Design review of a minibinder against a Shimia MaoC/PaaZ domain protein

The target is a MaoC/PaaZ C-terminal domain-containing protein from an unclassified Shimia.

Target sequence: MSKAGTVTKLVLQQGVAPAQEAALATLLAELTVAPAPQLAPITSKVLLLGDAALADVRRALRAPLGTHAVQESQSFLNCQDAAIHAGHEVVLHEARTEAAASFRFGLSDAGAQMETRVKFLSATQIREMSPPQFAERMAPPTAAITEVAPLTSDVVARYLALAHDDNPIHTDDVIAKVAGFDGAIVPGMLLCALSEALCRATGGSLQISDVRARFLSAVRVGASVRCIVSPFAGGATQKSRVFVVGVADQIHAIIDVFGAKT

Starting binder sequence: KEYTEEEAEELLLELVERFLERREDDDDDDDEESLYEGNVLILVDNEDVEIYLGDDDGVTIYNYDFEDVAEKVINR

The two are predicted to dock like this:
């Protein structure tokens, strides 16, 4: 079955404001107990979804009756130089089926883009999801482990405010339980930003350009996670992999961060 | 279910076949796919296919070039 697709040009009204980026950098520093703000300029481009021009896109993430949208993946390609400010034109390719939707945003003529993919799952499917389990051999012995401060309701509320995200799945235990989760869940894009910041701390002079995230299980608000960060490796394009892992070794996300020497 | 190496390979081929069909229907060449069942986690993108297979010693890791696996799927 072919996906139905549309292409829309949108002009951002606010873009991603410096204040949003600064608030995020401060939050990330608190979560990693870092002495200085921690930057995540690639993954922070997702904050454009809070723009007033994108209200219809946020509504289009509504799932068919009896299902709920669960983010499957998020990618950022060639985003090192993309400026996202007021007046910036974004080209949106949208495709939707009964089971899934994708939203691909062209951010520049030079090929910068980001893509959000969601699945539509019933409450029973969400309730029955079992996370993959992390094993030490999945990461090299040189991987760095960061214990992240608990992802409390206050932390989540701060992220939602800077992201302009009012999705009640992140704040309302009752709504989250109706959807099939054990309670309110942490936004996956917070985990992406955290992972990018951790990779940048080890990346030296690399120019980070791409991030690819796979979301494999939800993190409960209030839970603790650790990030297992592989050193950058490879040829001209270097890759660092982050496993976001729960206290019972459940894999919540796998985030790949790519850079090149400048 | 605890999958053997042969069973994991069958899951990989099925996943790559689905990935190839989606690429034909969708002009997006930056797509990715994953599958998790039992002791098997498979990650697919345009460059690589990776299998993490749980076993008595922890996990066995297989990594293949996407093009090699795609050719095998097309030719079967």
């Amino acid at each position: 079955m072919s996906k139905a697709g549309t292409v829309t040009k949108l002009v951002l009204q606010q873009g991603v404001a410096p204040a949003q980026e600064a608030a995020l950098a401060t939050l990330l520093a608190e979560l990693t107990v870092a002495p200085a703000p921690q930057l995540a300029p690639i993954t922070s481009k997702v904050l454009l979804l809070g723009d007033a021009a994108l209200a219809d896109v946020r509504r289009a993430l509504r799932a068919p009756l009896g299902t709920h949208a669960v983010q499957e993946s998020q990618s950022f390609l060639n985003c090192q130089d993309a400026a996202i400010h007021a007046g910036h034109e974004v080209v949106l390719h949208e495709a939707r089926t009964e089971a899934a939707a994708s939203f691909r945003f062209g951010l520049s003529d030079a090929g910068a883009q980001m893509e959000t993919r969601v699945k539509f799952l019933s409450a029973t499917q969400i309730r029955e999801m079992s996370p993959p389990q992390f094993a030490e051999r999945m990461a090299p012995p040189t991987a760095a482990i960061t214990e992240v401060a608990p992802l409390t309701s206050d932390v989540v509320a701060r992220y939602l405010a800077l992201a302009h995200d009012d999705n009640p799945i992140h704040t309302d235990d009752v709504i989250a339980k109706v959807a099939g989760f054990d309670g309110a869940i942490v936004p996956g894009m917070l985990l992406c930003a955290l992972s990018e910041a951790l990779c940048r701390a080890t990346g030296g002079s690399l120019q980070i350009s791409d991030v690819r995230a796979r979301f494999l299980s939800a993190v409960r608000v209030g839970a603790s996670v650790r990030c297992i960060v592989s050193p950058f490796a490879g040829g001209a394009t270097q890759k660092s992999r982050v496993f976001v892992v729960g206290v019972a070794d459940q894999i919540h996300a796998i985030i790949d961060v790519f850079g090149a020497k400048t | 279910k605890e999958y053997t190496e042969e069973e994991a390979e069958e899951l990989l081929l099925e996943l790559v076949e689905r990935f190839l069909e989606r690429r034909e229907d969708d002009d997006d060449d930056d797509d990715e796919e994953s599958l998790y069942e039992g002791n098997v986690l498979i990650l697919v993108d345009n460059e690589d296919v990776e299998i993490y297979l749980g076993d008595d010693d922890g996990v066995t890791i297989y990594n293949y070039d996407f093009e090699d696996v795609a050719e095998k799927v097309i030719n079967r």

Every structure and binding outcome described here comes from computational prediction, and none has been measured.

The first candidate is E33W, in the binder's first strand, where the glutamate lies close to the like charge of target E72. In this variant, binding is predicted to be weaker than in the starting design, which remains the current lead. No reliable bound arrangement emerges. Tryptophan removes the negative charge, but its large ring may be too bulky for the site.

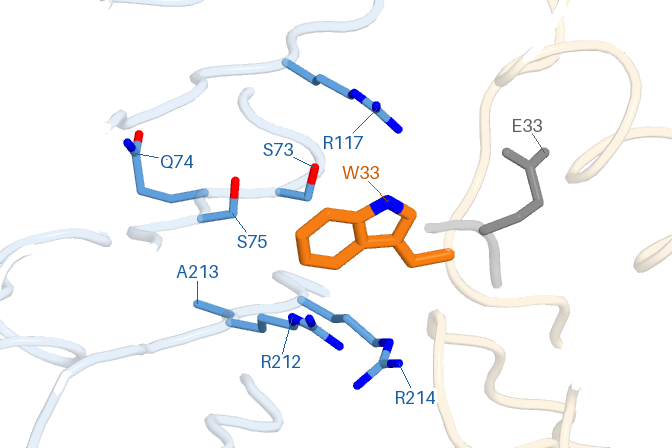
E33W near target S73, R117, R212 and R214, with the old side chain in gray, the new one in orange and target residues in blue. These views use one predicted model apiece and draw its polar contacts as dashes; the text follows the consensus of the predictions, so the two can differ.

R22K+Y52W changes the binder's first helix, where R22 sits near the positive charge of target R117, and its third strand, where Y52 rests on target M138 and hydrogen-bonds to target R241. Introducing the pair greatly decreases predicted affinity. The binder cannot be placed with confidence, and this candidate alone does not show how the loss divides between the edits.

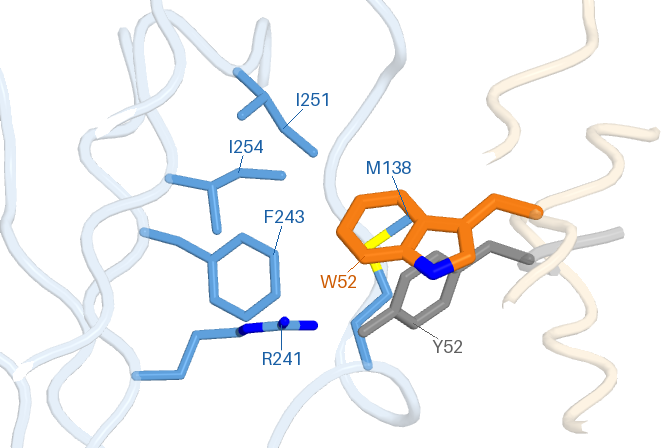
Y52W beside target M138, R241, F243, I251 and I254.

D27G+E33A removes a loop aspartate that has no lasting target contact, along with the glutamate near target E72. After these edits, the binder is expected to bind tighter, and it becomes the current lead. G27 remains free of steady contacts, while A33 grazes target R214. Around target R117, binder R22 gains packing, binder D26 gains a salt bridge and binder E32 loses a backbone hydrogen bond. A short side chain may fit position 33 better, or glycine may let the loop settle differently, but neither edit is tested alone.

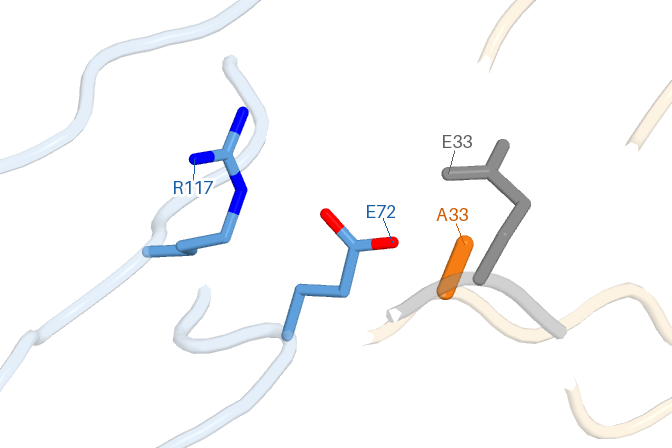
E33A with target E72 and R117.

Y36A+L41A trims two strand residues. Binder Y36 lies against the target's proline pair, P131 and P132, and binder L41 brushes target P132, L216, I251 and I254. Predicted affinity for the target worsens sharply, and the model gives no dependable complex. Losing both side chains probably leaves this nonpolar patch poorly covered.

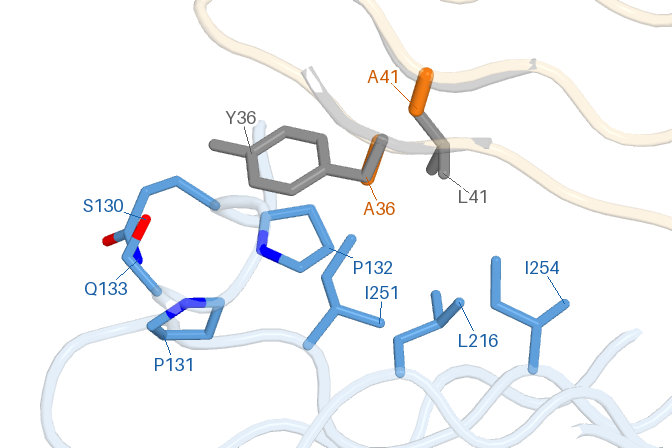
Y36A+L41A laid onto the earlier design's pose, near target P131, P132, L216, I251 and I254.

G27E puts an acid back into the binder's loop, where the glycine has no regular partner on the target. Following this edit, the target is expected to be bound less well than by the current lead. E27 finds no partner either, and binder D26 is no longer close to target E115. These contacts do not explain the decline, though the loop may benefit from glycine's backbone freedom.

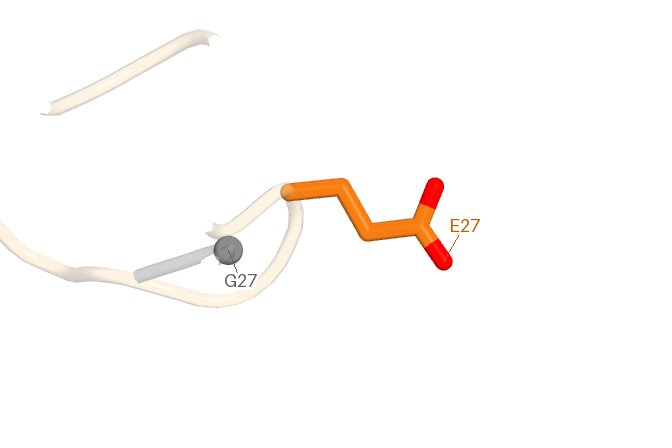
G27E, with no target residue near enough to be drawn.

R22F+V44K replaces the arginine that leans on target R117 and a second-strand valine that makes a backbone hydrogen bond to target R214. In this variant, modelled binding is far weaker than in the current lead, with no trustworthy placement of the binder. Phenylalanine cannot reproduce arginine's polar interactions, and lysine may be repelled by target R214, so either edit could be responsible.

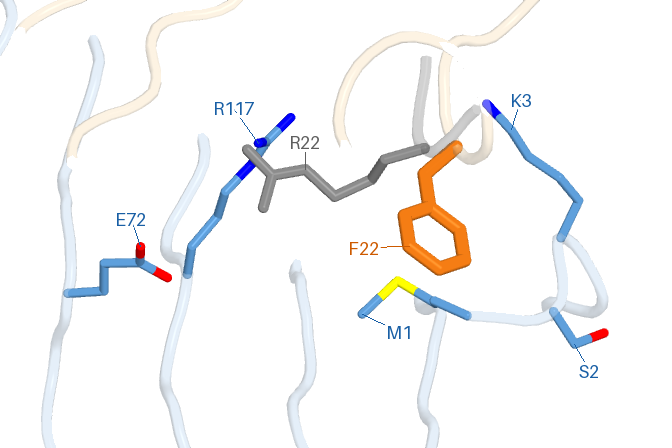
R22F among target M1, S2, K3, E72 and R117.

G27E+Y52M combines the loop glutamate with a change to the tyrosine that contacts target M138 and R241. Introducing both lowers predicted affinity by a wide margin and leaves the binding mode uncertain. G27E alone costs less, which suggests that Y52M adds to the damage. Methionine has neither the flat ring to lay against M138 nor the hydroxyl to offer R241.

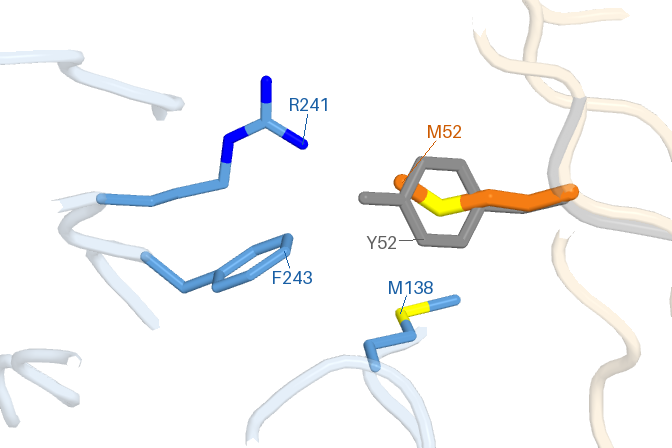
Y52M laid onto the earlier design's pose, beside target M138, R241 and F243.

R22K is next tried alone, at the helix position that rests against target R117. After this edit, the binder is expected to bind much more loosely. There is no credible complex to inspect, but positive charge alone evidently does not suffice. Arginine's flat guanidinium group can stack on another arginine and spread hydrogen bonds more widely than lysine can, which may matter here. This edit could also account for the R22K+Y52W result, leaving the effect of Y52W unknown.

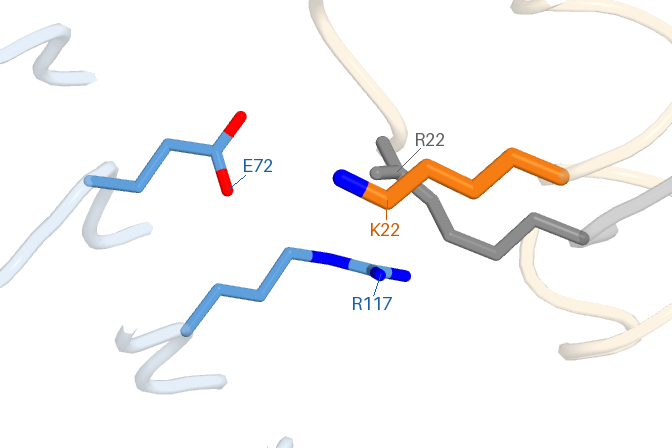
R22K with target E72 and R117.

R22N+V44M again changes the binder residues that meet target R117 and R214. Computed affinity for the target worsens. M44 keeps the backbone hydrogen bond to R214, but N22 has no persistent contact. Binder D26 loses its salt bridge to target R117, while binder E32 gains one to target R214. Asparagine may be too short to hold the helix against the target, although a contribution from V44M cannot be excluded.

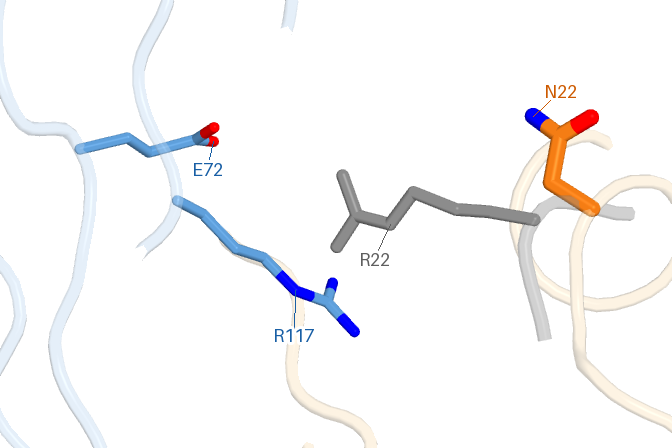
R22N near target E72 and R117.

E32I changes a loop glutamate that hydrogen-bonds to target S73 and lies against both that serine and target R214. Following this edit, the target is predicted to be bound far better, and the candidate becomes the current lead. I32 gives up the hydrogen bond and nestles against target S73, R212 and R214. Arginines have hydrocarbon stems beneath their charged tips, and a branched nonpolar residue probably covers those stems without the cost of partly burying a carboxylate.

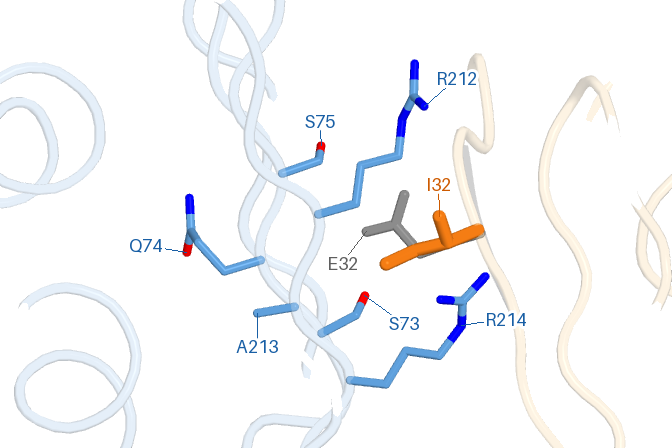
E32I against target S73 to S75 and R212 to R214.

I32M+V59F alters that isoleucine and a fourth-strand valine, which touches target A135, R137 and M138 and makes a backbone hydrogen bond to R137. In this variant, predicted binding is weaker than in the current lead. M32 reaches the same target residues as I32, while F59 keeps the hydrogen bond but no longer packs against R137. Gains elsewhere, including a salt bridge from binder R22 to target E72, do not compensate. One or both sites may prefer a compact, branched side chain.

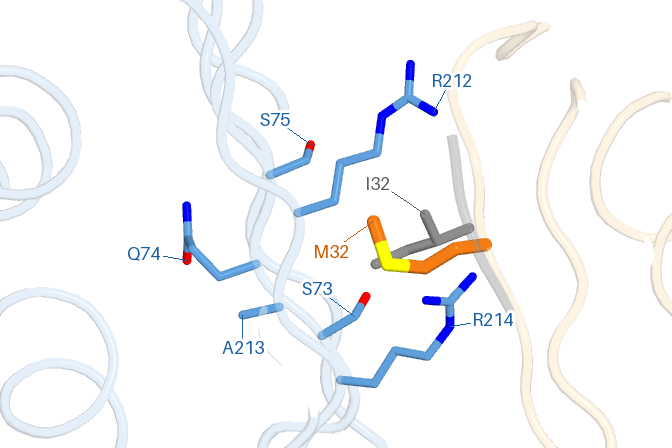
I32M beside target S73, R212 and R214.

D28N+D30N neutralizes two aspartates in the binder's loop. Both form salt bridges with target R117 while sitting near the like charge of target E115, and D28 also pairs with target R104. Introducing the amides increases predicted affinity, making this the current lead. N28 lies against R104 and hydrogen-bonds to E115, N30 rests on target L77, and binder L41 settles onto target P132. Asparagine can donate as well as accept hydrogen bonds, which may suit this surface of mixed charge, though the gain could come mostly from one edit.

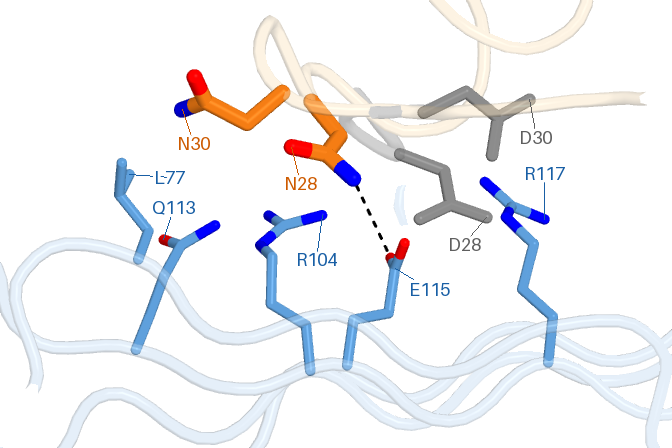
D28N+D30N, with the old binder laid onto the new pose, near target L77, R104, E115 and R117.

Y36N replaces the ring that covers target P131 and P132 with a small amide. After this edit, the binder is expected to bind about as before, so the current lead keeps its tyrosine. N36 still touches P132 and hydrogen-bonds to the backbone of target S130. That polar contact plausibly makes up for the reduced packing.

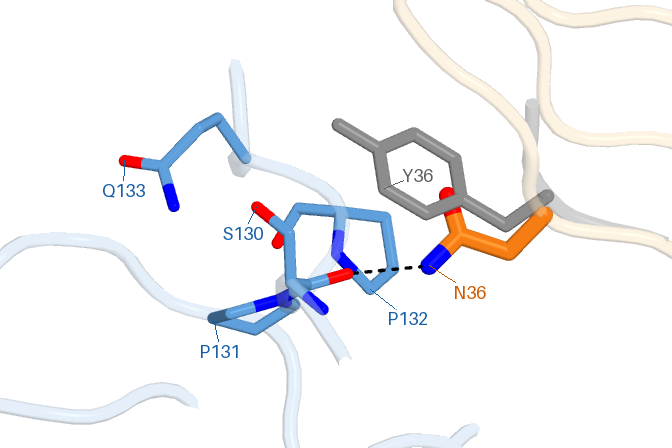
Y36N along target S130, P131, P132 and Q133.

E24D+L43Q shortens a helix glutamate that only skims target M1 and S2, and changes a second-strand leucine seated against target R214 and I254. Predicted affinity for the target worsens greatly, and no convincing complex forms in the model. L43Q is the likelier cause because it puts a polar amide into a largely nonpolar contact, but it is not tested separately.

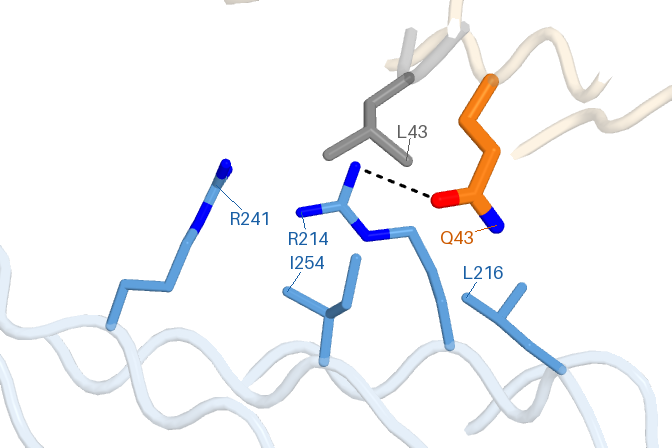
L43Q among target R214, L216, R241 and I254.

A33D+Y36F edits the first strand, where binder A33 now makes a backbone hydrogen bond to target R214 and binder Y36 covers the target's proline pair. Following these edits, the target is expected to be bound about as well as by the current lead, and neither is carried forward. F36 preserves the proline contacts, suggesting that the hydroxyl is dispensable. D33 keeps the backbone bond despite bringing negative charge back near target E72, so size may matter more than charge here. At target R117, binder I32 gains a backbone hydrogen bond, while binder R22 loses its packing and binder D26 its salt bridge.

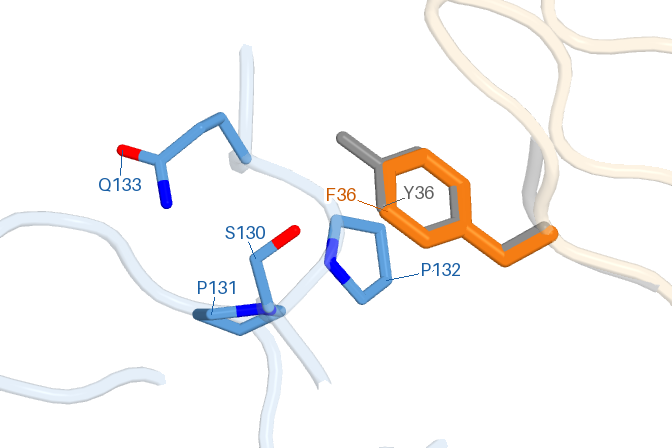
Y36F beside target S130 to Q133.

I32K+Y36Q changes the isoleucine lying on target S73, R212 and R214 together with the tyrosine over target P131 and P132. In this variant, computed binding is much weaker than in the current lead, and the binder's position is unresolved. Since position 36 tolerates asparagine, suspicion falls mainly on placing a lysine beside the target's arginines, although glutamine may contribute.

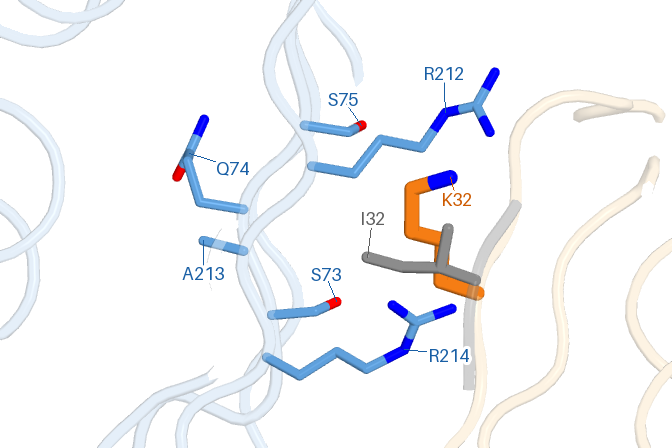
I32K laid onto the earlier design's pose, near target S73, R212 and R214.

E24Y+L43F places aromatic rings at the helix position that brushes target M1 and S2 and at the leucine that meets target R214 and I254. Introducing them decreases predicted affinity steeply. Y24 makes no sustained contact, and F43 has the same partners as leucine, so the contacts do not explain a loss this large. One possibility is that position 43 needs leucine's shape as well as its nonpolar character.

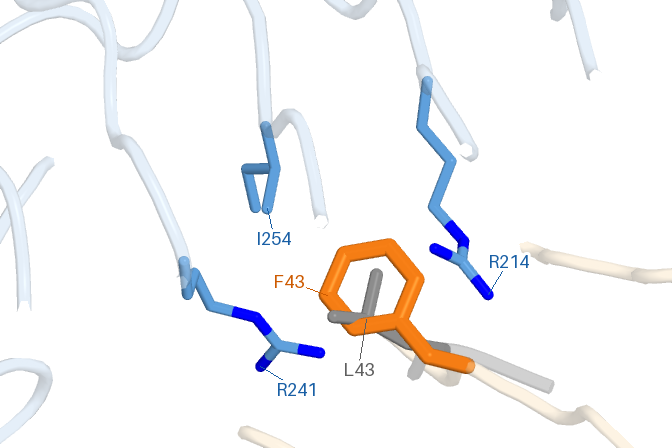
L43F with target R214, R241 and I254.

D25E+N28D lengthens a helix aspartate that makes backbone hydrogen bonds with target S2 and K3, and restores the acid where binder N28 meets target R104 and E115. After these edits, the binder is predicted to bind much as before, and the current lead stands. E25 only grazes S2. D28 stays against R104 and forms a salt bridge with target R117, perhaps offsetting repulsion from E115. Binder D31 gains packing against R117, and binder V59 loses its backbone bond to target R137. The result hints that D30N may be the more useful half of D28N+D30N.

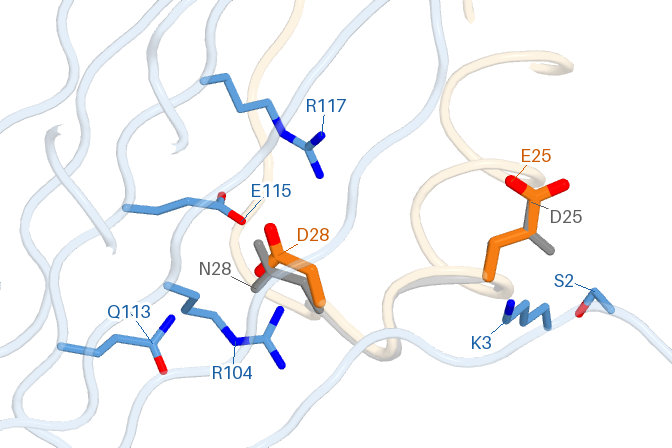
D25E+N28D with target S2, K3, R104, E115 and R117.

The best design overall carries D27G+D28N+D30N+E32I+E33A and is predicted to bind far better than the starting design.

Final binder sequence: KEYTEEEAEELLLELVERFLERREDDGNDNDIASLYEGNVLILVDNEDVEIYLGDDDGVTIYNYDFEDVAEKVINR

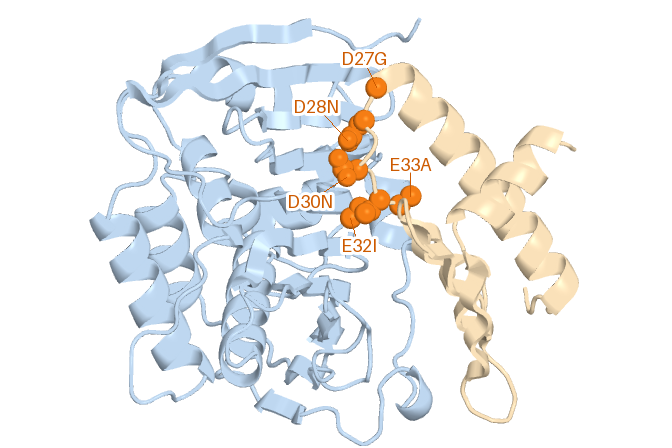
The whole final complex, with the target in pale blue, the binder in pale orange and the side chains that differ from the start as orange spheres.

The predictions favor a binder that lays aliphatic side chains around target R212, R214 and I254. Isoleucine at binder position 32 is the best-supported gain, and leucine at 43 is worth keeping, with backbone hydrogen bonds from positions 33 and 44 to target R214. They also favor arginine at binder position 22, against target R117 and E72, where even lysine is a poor substitute. Binder L41, Y52 and V59 extend the interface over target P132, L216, R241, M138 and R137, although the evidence for each comes from paired edits. Binder D26, D31, D45 and E50 supply acids for salt bridges to the target's arginines.

In the binder's loop and first strand, the predictions favor glycine at 27, a short residue at 33 and asparagines at 28 and 30, though aspartate appears acceptable at 28. Position 36 accommodates tyrosine, phenylalanine or asparagine beside the target's prolines. The clearest things to avoid are lysine at 22, glutamate at 27 and tryptophan at 33. Paired edits also argue against lysine at 32 or 44, glutamine or phenylalanine at 43, methionine at 52, and trimming both 36 and 41 to alanine.